The target is an acylphosphatase from the PVC group.

Target sequence: MSAETTHLQARFHGRVQGVGFRFYTIQLARGYAVSGFVRNEADGTVWLEAEGEEAEVKRFLGALREGMSAFIRQCDETYGCREPQFSGFNLG

Starting binder sequence: SSESEEEVEALRAEIEAMLRRLEERARNDPDVAEGVRELRALLRRGPQDLPELQEARAIAREALRQ

Here is the predicted structure of the unmutated complex.
């Protein structure tokens, strides 16, 4: 059985570092069937990768954007499909 | 307005109380420790508007739920 999953790649721009963004992401992810990671980037953005069932990943991203909307100026997202590569949801 | 200033101060105090509750978990969870540090730094960096404080509260509240 080939298990491919939805793979989200997202970059958040705005006042997204040093405000608890990554912490919120990890805590929020515990309520969804998603795996992946979130990290600060040297350019001041936050990078997120997440995988899971398509509807679940989209609900997760939606909840994250809604909950952090005061800090996010822009989110660039890309969806793909591949075999699962993550275990749990971690700081990257 | 003074009403807005009172709301900001009440919200800051509420967040501080939540952060104190999270400190016990932070002793054994480095992700929680990092989150608490970032939220405390946010509160100390000076005035934030109400939406930012409301979202800081949501961050702390979500962590307490887990």

All structures and outcomes here are computed predictions, and none has been confirmed by experiment.

## Variant 1: E52A+E55A+A58R+I59T

Predicted engagement of the target by the E52A+E55A+A58R+I59T variant intensifies greatly, making it the current lead. On binder helix 3, Arg58 lies against target Tyr24, which alanine only grazed, and hydrogen-bonds to the target's Gly67 backbone. Both new alanines meet target Phe71, while Thr59 keeps target Phe23 and Tyr24 but releases Gly20 and Met68.

The binder gives up Glu55's hydrogen bonds to target Ser69 and Ala70, and its Asp49 replaces Glu52 in the salt bridge to target Arg15. Removing charge beside a hydrophobic patch may help, but no single mutation can take the credit.

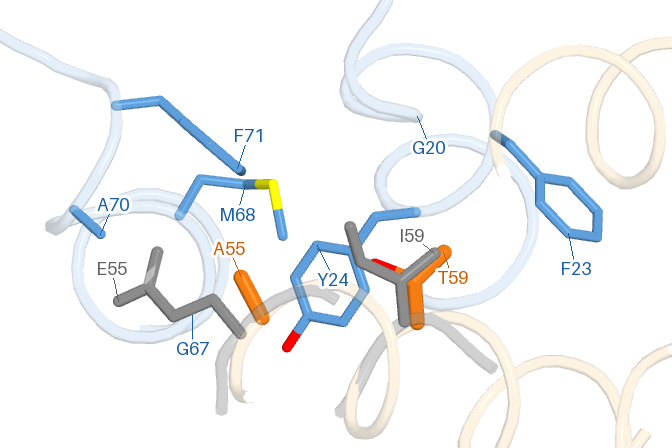
E55A and I59T near target Phe23, Tyr24, Met68 and Phe71, with old side chains gray, new ones orange and target residues blue. Here and below, any dashes link polar atoms that lie close in one sampled model; the description keeps to bonds found in a majority of the models.

## Variant 2: E38H

Under E38H, predicted binding is far worse than for the current lead. Glu38, on binder helix 2, touches target Gly18, hydrogen-bonds to the Gly20 backbone and pairs with Arg22. Histidine only brushes Gly20, and binder Glu34 also loses its salt bridge to Arg22. A mostly neutral ring probably cannot replace a carboxylate that serves both backbone and arginine.

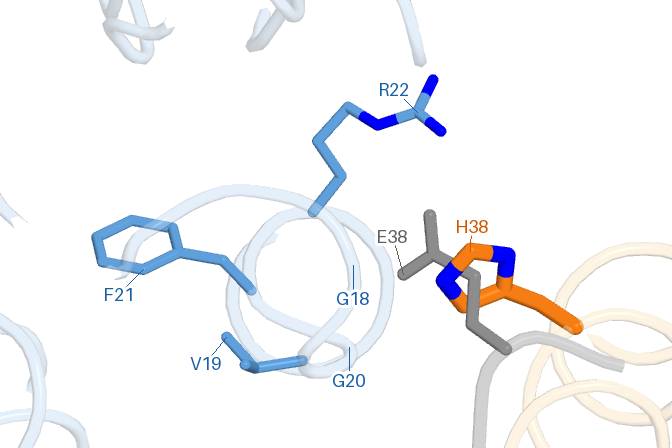
E38H beside target Gly18, Gly20 and Arg22.

## Variant 3: A55V+T59N

As a result of A55V+T59N, predicted affinity decreases sharply. On binder helix 3, Val55 adds target Met68 to its Phe71 contact, and Asn59 gains a hydrogen bond to the target's Gly20 backbone. However, binder Arg58 and Glu62 both come off target Tyr24, suggesting that the new contacts cost the helix its fit.

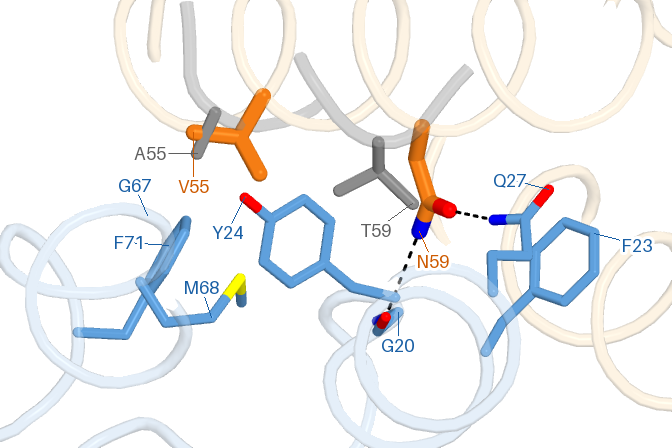
T59N and A55V among target Gly20, Tyr24, Met68 and Phe71.

## Variant 4: G35K+E62K

With G35K+E62K, the binder is predicted to end up binding far worse, and it cannot be placed reliably. In the current lead, Gly35 on helix 2 skims target Phe23, and Glu62 on helix 3 rests against target Tyr24, Gln27 and Leu28. Lysine might crowd the first site or bring unwelcome positive charge to the second.

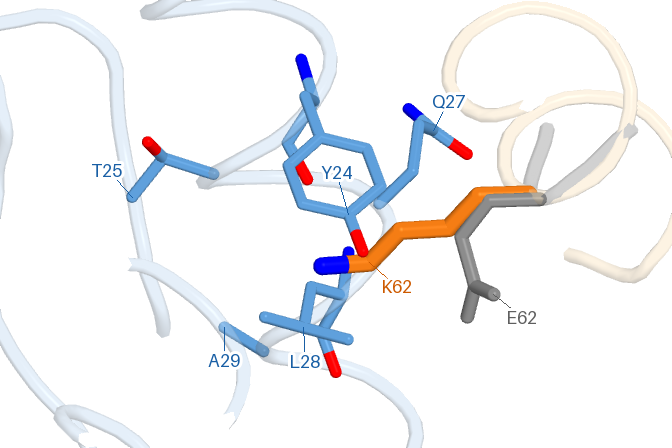
E62K, overlaid on the earlier pose, near target Tyr24, Gln27 and Leu28.

## Variant 5: E62V

Modelled engagement by the E62V variant intensifies, and it becomes the current lead. Binder Val62 keeps glutamate's contacts with target Tyr24 and Gln27 but no longer reaches Leu28. No new contact explains the gain, though a compact nonpolar side chain is plausibly cheaper to bury against tyrosine than a carboxylate.

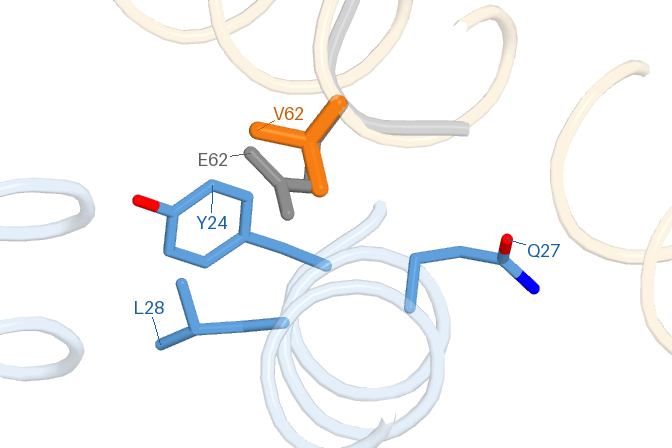
E62V beside target Tyr24, Gln27 and Leu28.

## Variant 6: R25E+T59I

Under R25E+T59I, predicted binding is essentially unaffected, so neither mutation is kept. On binder helix 1, Glu25 removes a like charge near target Arg30 without forming a salt bridge. Binder Ile59 regains target Gly20 and Met68, while binder Arg45 loses its hydrogen bond to target Gly18. Either branched side chain, threonine or isoleucine, seems acceptable at position 59.

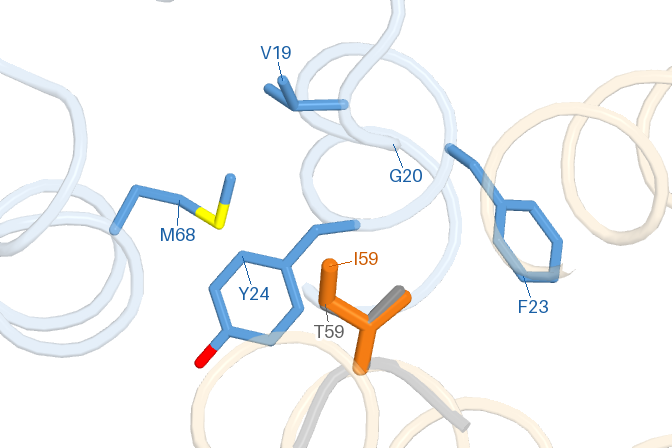
T59I among target Gly20, Phe23, Tyr24 and Met68.

## Variant 7: E38L+P51E+V62F+A63P

As a result of E38L+P51E+V62F+A63P, computed affinity falls steeply, and no dependable complex emerges. Leucine cannot make binder Glu38's polar bonds to target Gly20 and Arg22, and proline may distort helix 3 where binder Ala63 meets target Phe23 and Gln27. The other mutations add charge near target Ala70 and bulk against Tyr24, so the cause remains unresolved.

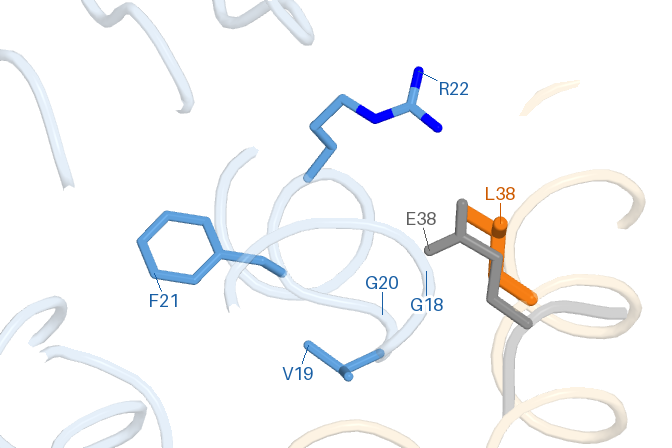
E38L, overlaid on the earlier pose, beside target Gly18, Gly20 and Arg22.

## Variant 8: E38Q+A52L+R58K+Q66M

As for E38Q+A52L+R58K+Q66M, the binder ends up with weaker predicted binding. Its Lys58 preserves arginine's contacts, Leu52 shifts from target Phe71 to Val19, and the terminal Met66 trades target Gln27 for Gly31. Binder Gln38 loses both the hydrogen bond to target Gly20 and the salt bridge to Arg22. Given E38H, the missing carboxylate is a likely contributor.

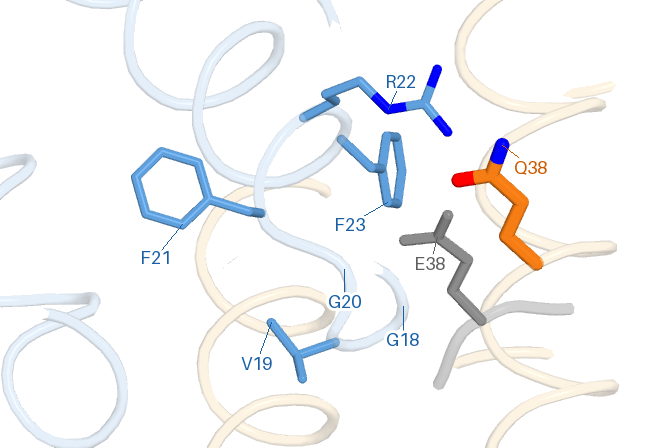
E38Q near target Gly20, Arg22 and Phe23.

## Variant 9: M18L

Predicted engagement by the M18L variant persists about unchanged, and the current lead stands. Neither side chain makes a lasting target contact from this spot on binder helix 1, so exchanging one hydrophobic residue for another probably matters little to the interface.

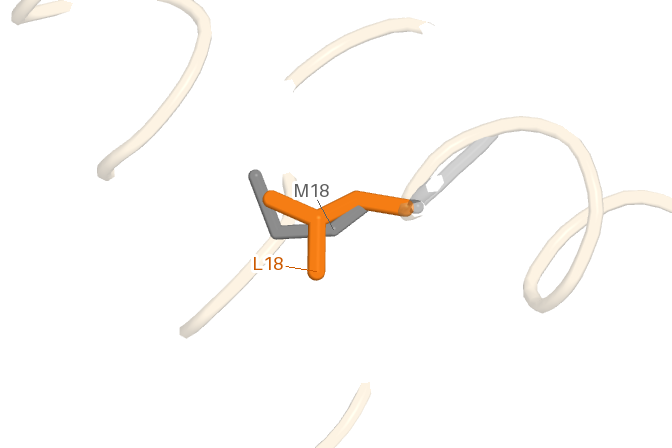
M18L, with no target residue close enough to draw.

## Variant 10: E34Q

Under E34Q, modelled binding is worse. On binder helix 2, Glu34 forms a salt bridge with target Arg22, whereas glutamine settles against target Leu91, which binder Asp31 leaves. Binder Val32 also loses target Phe23. Because the mutation nearly preserves size, it points to the value of negative charge here.

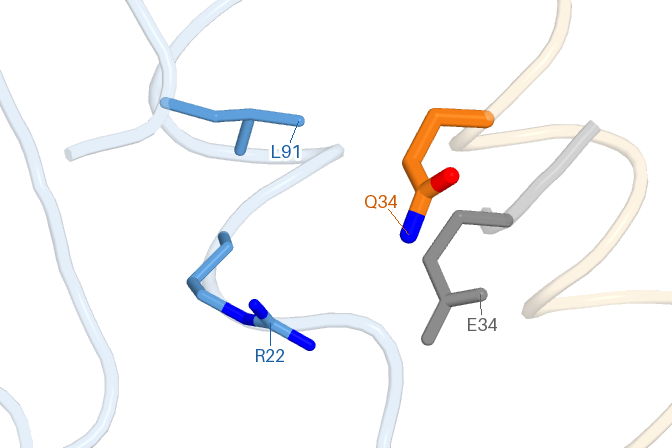
E34Q with target Arg22 and Leu91.

## Variant 11: L39F+R45Y+D49E+R58K

As a result of L39F+R45Y+D49E+R58K, expected affinity decreases greatly. Binder Phe39 still meets target Phe23, but Tyr45 drops the hydrogen bond to the target's Gly18 backbone, and Glu49 in the binder's loop loses a faint contact with target Arg15. Binder Lys58 lacks the hydrogen bond to target Gly67 that it made in variant 8. Losing these backbone bonds together may account for the decline.

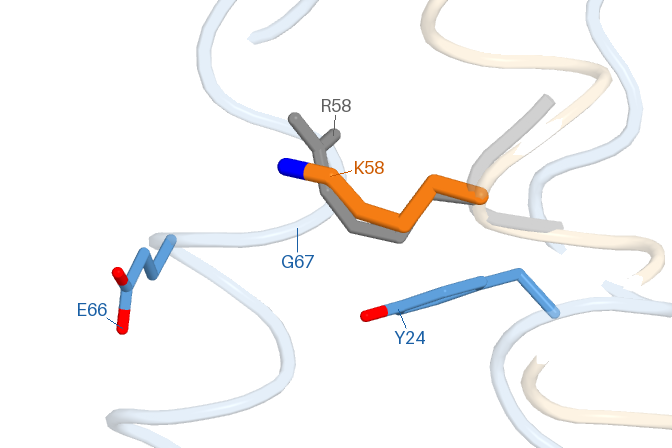
R58K near target Tyr24, Glu66 and Gly67.

## Variant 12: R25Q

With R25Q, the binder is expected to bind about as well as before, and the mutation is not kept. Glutamine removes the helix 1 charge near target Arg30 and forms no stable contact of its own. The apparent repulsion seems to cost little, perhaps because water screens it.

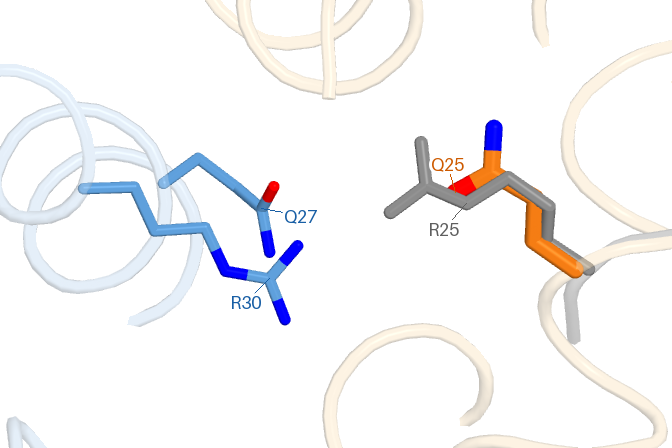
R25Q near target Gln27 and Arg30.

## Variant 13: L39V+A63Y

Predicted engagement by the L39V+A63Y variant wanes drastically, leaving no trustworthy binding arrangement. In the current lead, Leu39 and Ala63 meet target Phe23 from helices 2 and 3, and Ala63 also touches target Gln27. Valine may leave a gap, while tyrosine may not fit the space that alanine occupies.

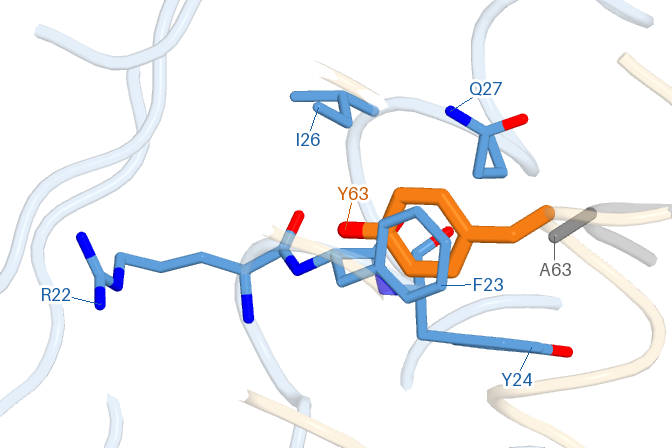
A63Y, overlaid on the earlier pose, near target Phe23, Ile26 and Gln27.

## Variant 14: R25M+Q66H

Under R25M+Q66H, computed binding is largely unaffected, so the current lead stays. Binder Met25 has no steady partner. At the binder's C-terminus, His66 keeps glutamine's contacts with target Gln27 and Arg30 and adds a hydrogen bond to the Gln27 backbone. Chain ends are often mobile, which may limit that bond's worth.

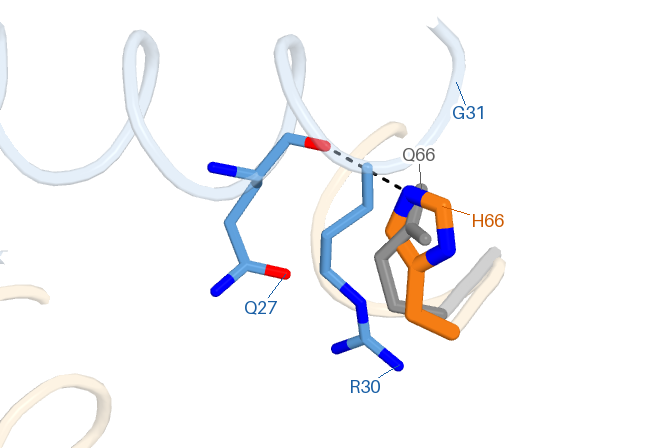
Q66H beside target Gln27, Arg30 and Gly31.

## Variant 15: R45T+R58L+V62S+A63Y

As a result of R45T+R58L+V62S+A63Y, predicted affinity drops severely, and the binder's placement becomes uncertain. The mutations remove the arginines that hydrogen-bond to target Gly18 and Gly67, along with the valine against target Tyr24. A63Y also appears in variant 13, making crowding near target Phe23 a reasonable suspicion, although it is not tested alone.

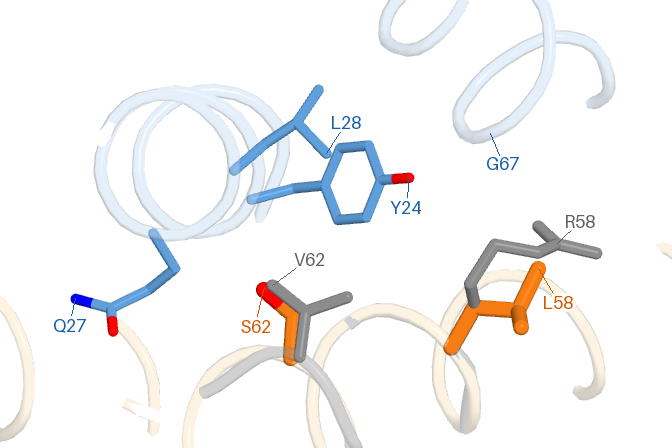
V62S and R58L, overlaid on the earlier pose, near target Tyr24, Gln27 and Gly67.

## Variant 16: T59A

As for T59A, the binder ends up binding worse in the prediction. Alanine still touches target Phe23 and Tyr24, but on binder helix 2, Asp31, Val32 and Glu34 lose target Leu91, Phe23 and Arg22, respectively. Threonine's extra bulk may help seat both helices on the target.

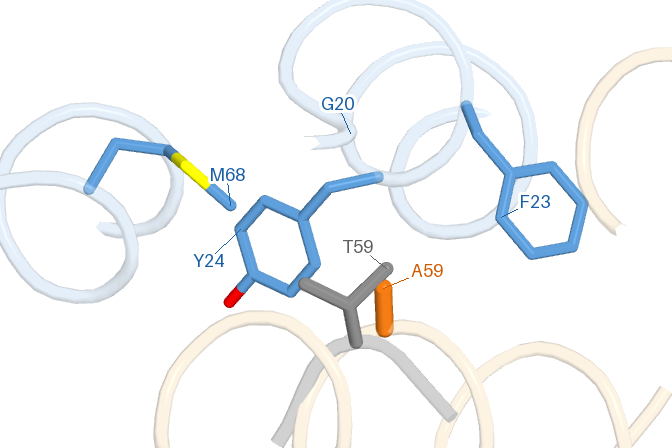
T59A among target Gly20, Phe23, Tyr24 and Met68.

## Variant 17: L43I+G46Y

Computed engagement by the L43I+G46Y variant intensifies, and both mutations pass into the current lead. Binder position 43, on helix 2, has no persistent target contact before or after. In the binder's loop, Tyr46 lightly touches target Arg15 and Val19, where glycine had no regular partner, and binder Leu42 gains target Phe71. Better coverage of this hydrophobic patch may explain the gain, though either mutation could be responsible.

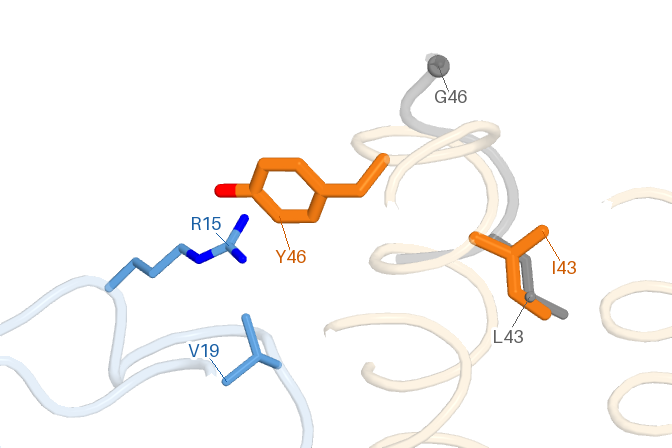
G46Y and L43I with target Arg15 and Val19, the old binder overlaid on the new pose.

## Variant 18: E38D+L42K+R45W+D49Q

Under E38D+L42K+R45W+D49Q, predicted binding is much worse. Binder Asp38 keeps glutamate's charge but loses target Gly18, Gly20 and Arg22, suggesting that reach matters too. Binder Lys42 retains target Val19 but loses Phe71, Gln49 gives up the salt bridge to target Arg15, and Trp45 loses arginine's glancing contacts with the target loop. Any of these losses could contribute.

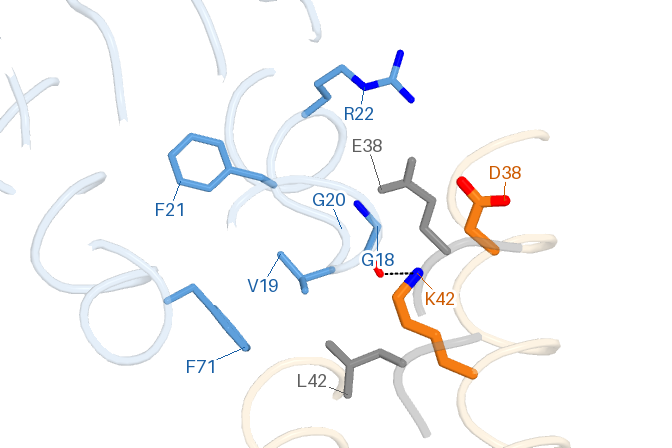
E38D and L42K near target Val19, Gly20, Arg22 and Phe71.

## Variant 19: R25Q+P51R+A55V+R58Q

As a result of R25Q+P51R+A55V+R58Q, modelled affinity decreases sharply. Binder Arg51 makes fuller contact with target Ala70 than proline did, and Val55 adds target Met68. Binder Gln58, however, loses target Gly67 and only grazes Tyr24. Since R25Q alone is neutral in an earlier lead, suspicion falls on helix 3, where valine at 55 again accompanies a weakened Tyr24 contact.

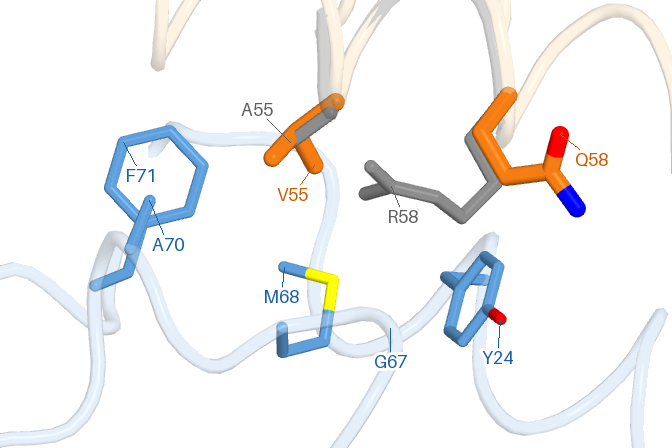
A55V and R58Q near target Tyr24, Gly67, Met68 and Phe71.

## The resulting design and what the target wants

The best design is variant 17, which carries L43I+G46Y+E52A+E55A+A58R+I59T+E62V. It is predicted to bind far better than the starting binder, with a confidently modelled interface.

Final binder sequence: SSESEEEVEALRAEIEAMLRRLEERARNDPDVAEGVRELRALIRRYPQDLPALQAARRTARVALRQ

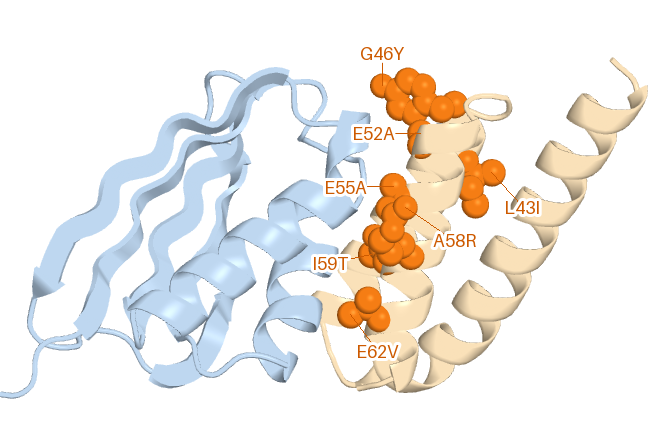
The whole final complex, with the target pale blue, the binder pale orange and side chains that differ from the start as orange spheres.

The predictions favor glutamates at binder positions 34 and 38, both paired with target Arg22. Glu38 also reaches the target's Gly20 backbone, and every variant that replaces it fares worse.

Against the target's aromatic residues, they favor compact, uncharged binder side chains: alanines at 52 and 55 on Phe71, threonine or isoleucine at 59 on Phe23 and Tyr24, valine at 62 on Tyr24, and alanine at 63 on Phe23. Binder Val32, Leu39 and Leu42 complete this surface. Around it, the best design places Arg58 on target Tyr24 and Gly67, Asp49 opposite target Arg15, and Tyr46 near target Val19. Single mutations support the choices at 34, 38, 59 and 62, while the rest depend on combined mutations or modelled contacts.

The predictions argue against neutralizing either glutamate or shrinking position 59 to alanine. Less certainly, they disfavor enlarging binder positions 35, 55 or 63 and giving up the backbone hydrogen bond from 58. The substitutions tried at binder positions 18 and 25, and histidine at 66, appear to offer little. Added contacts do not seem to pay when the hold on target Arg22, Phe23 or Tyr24 loosens.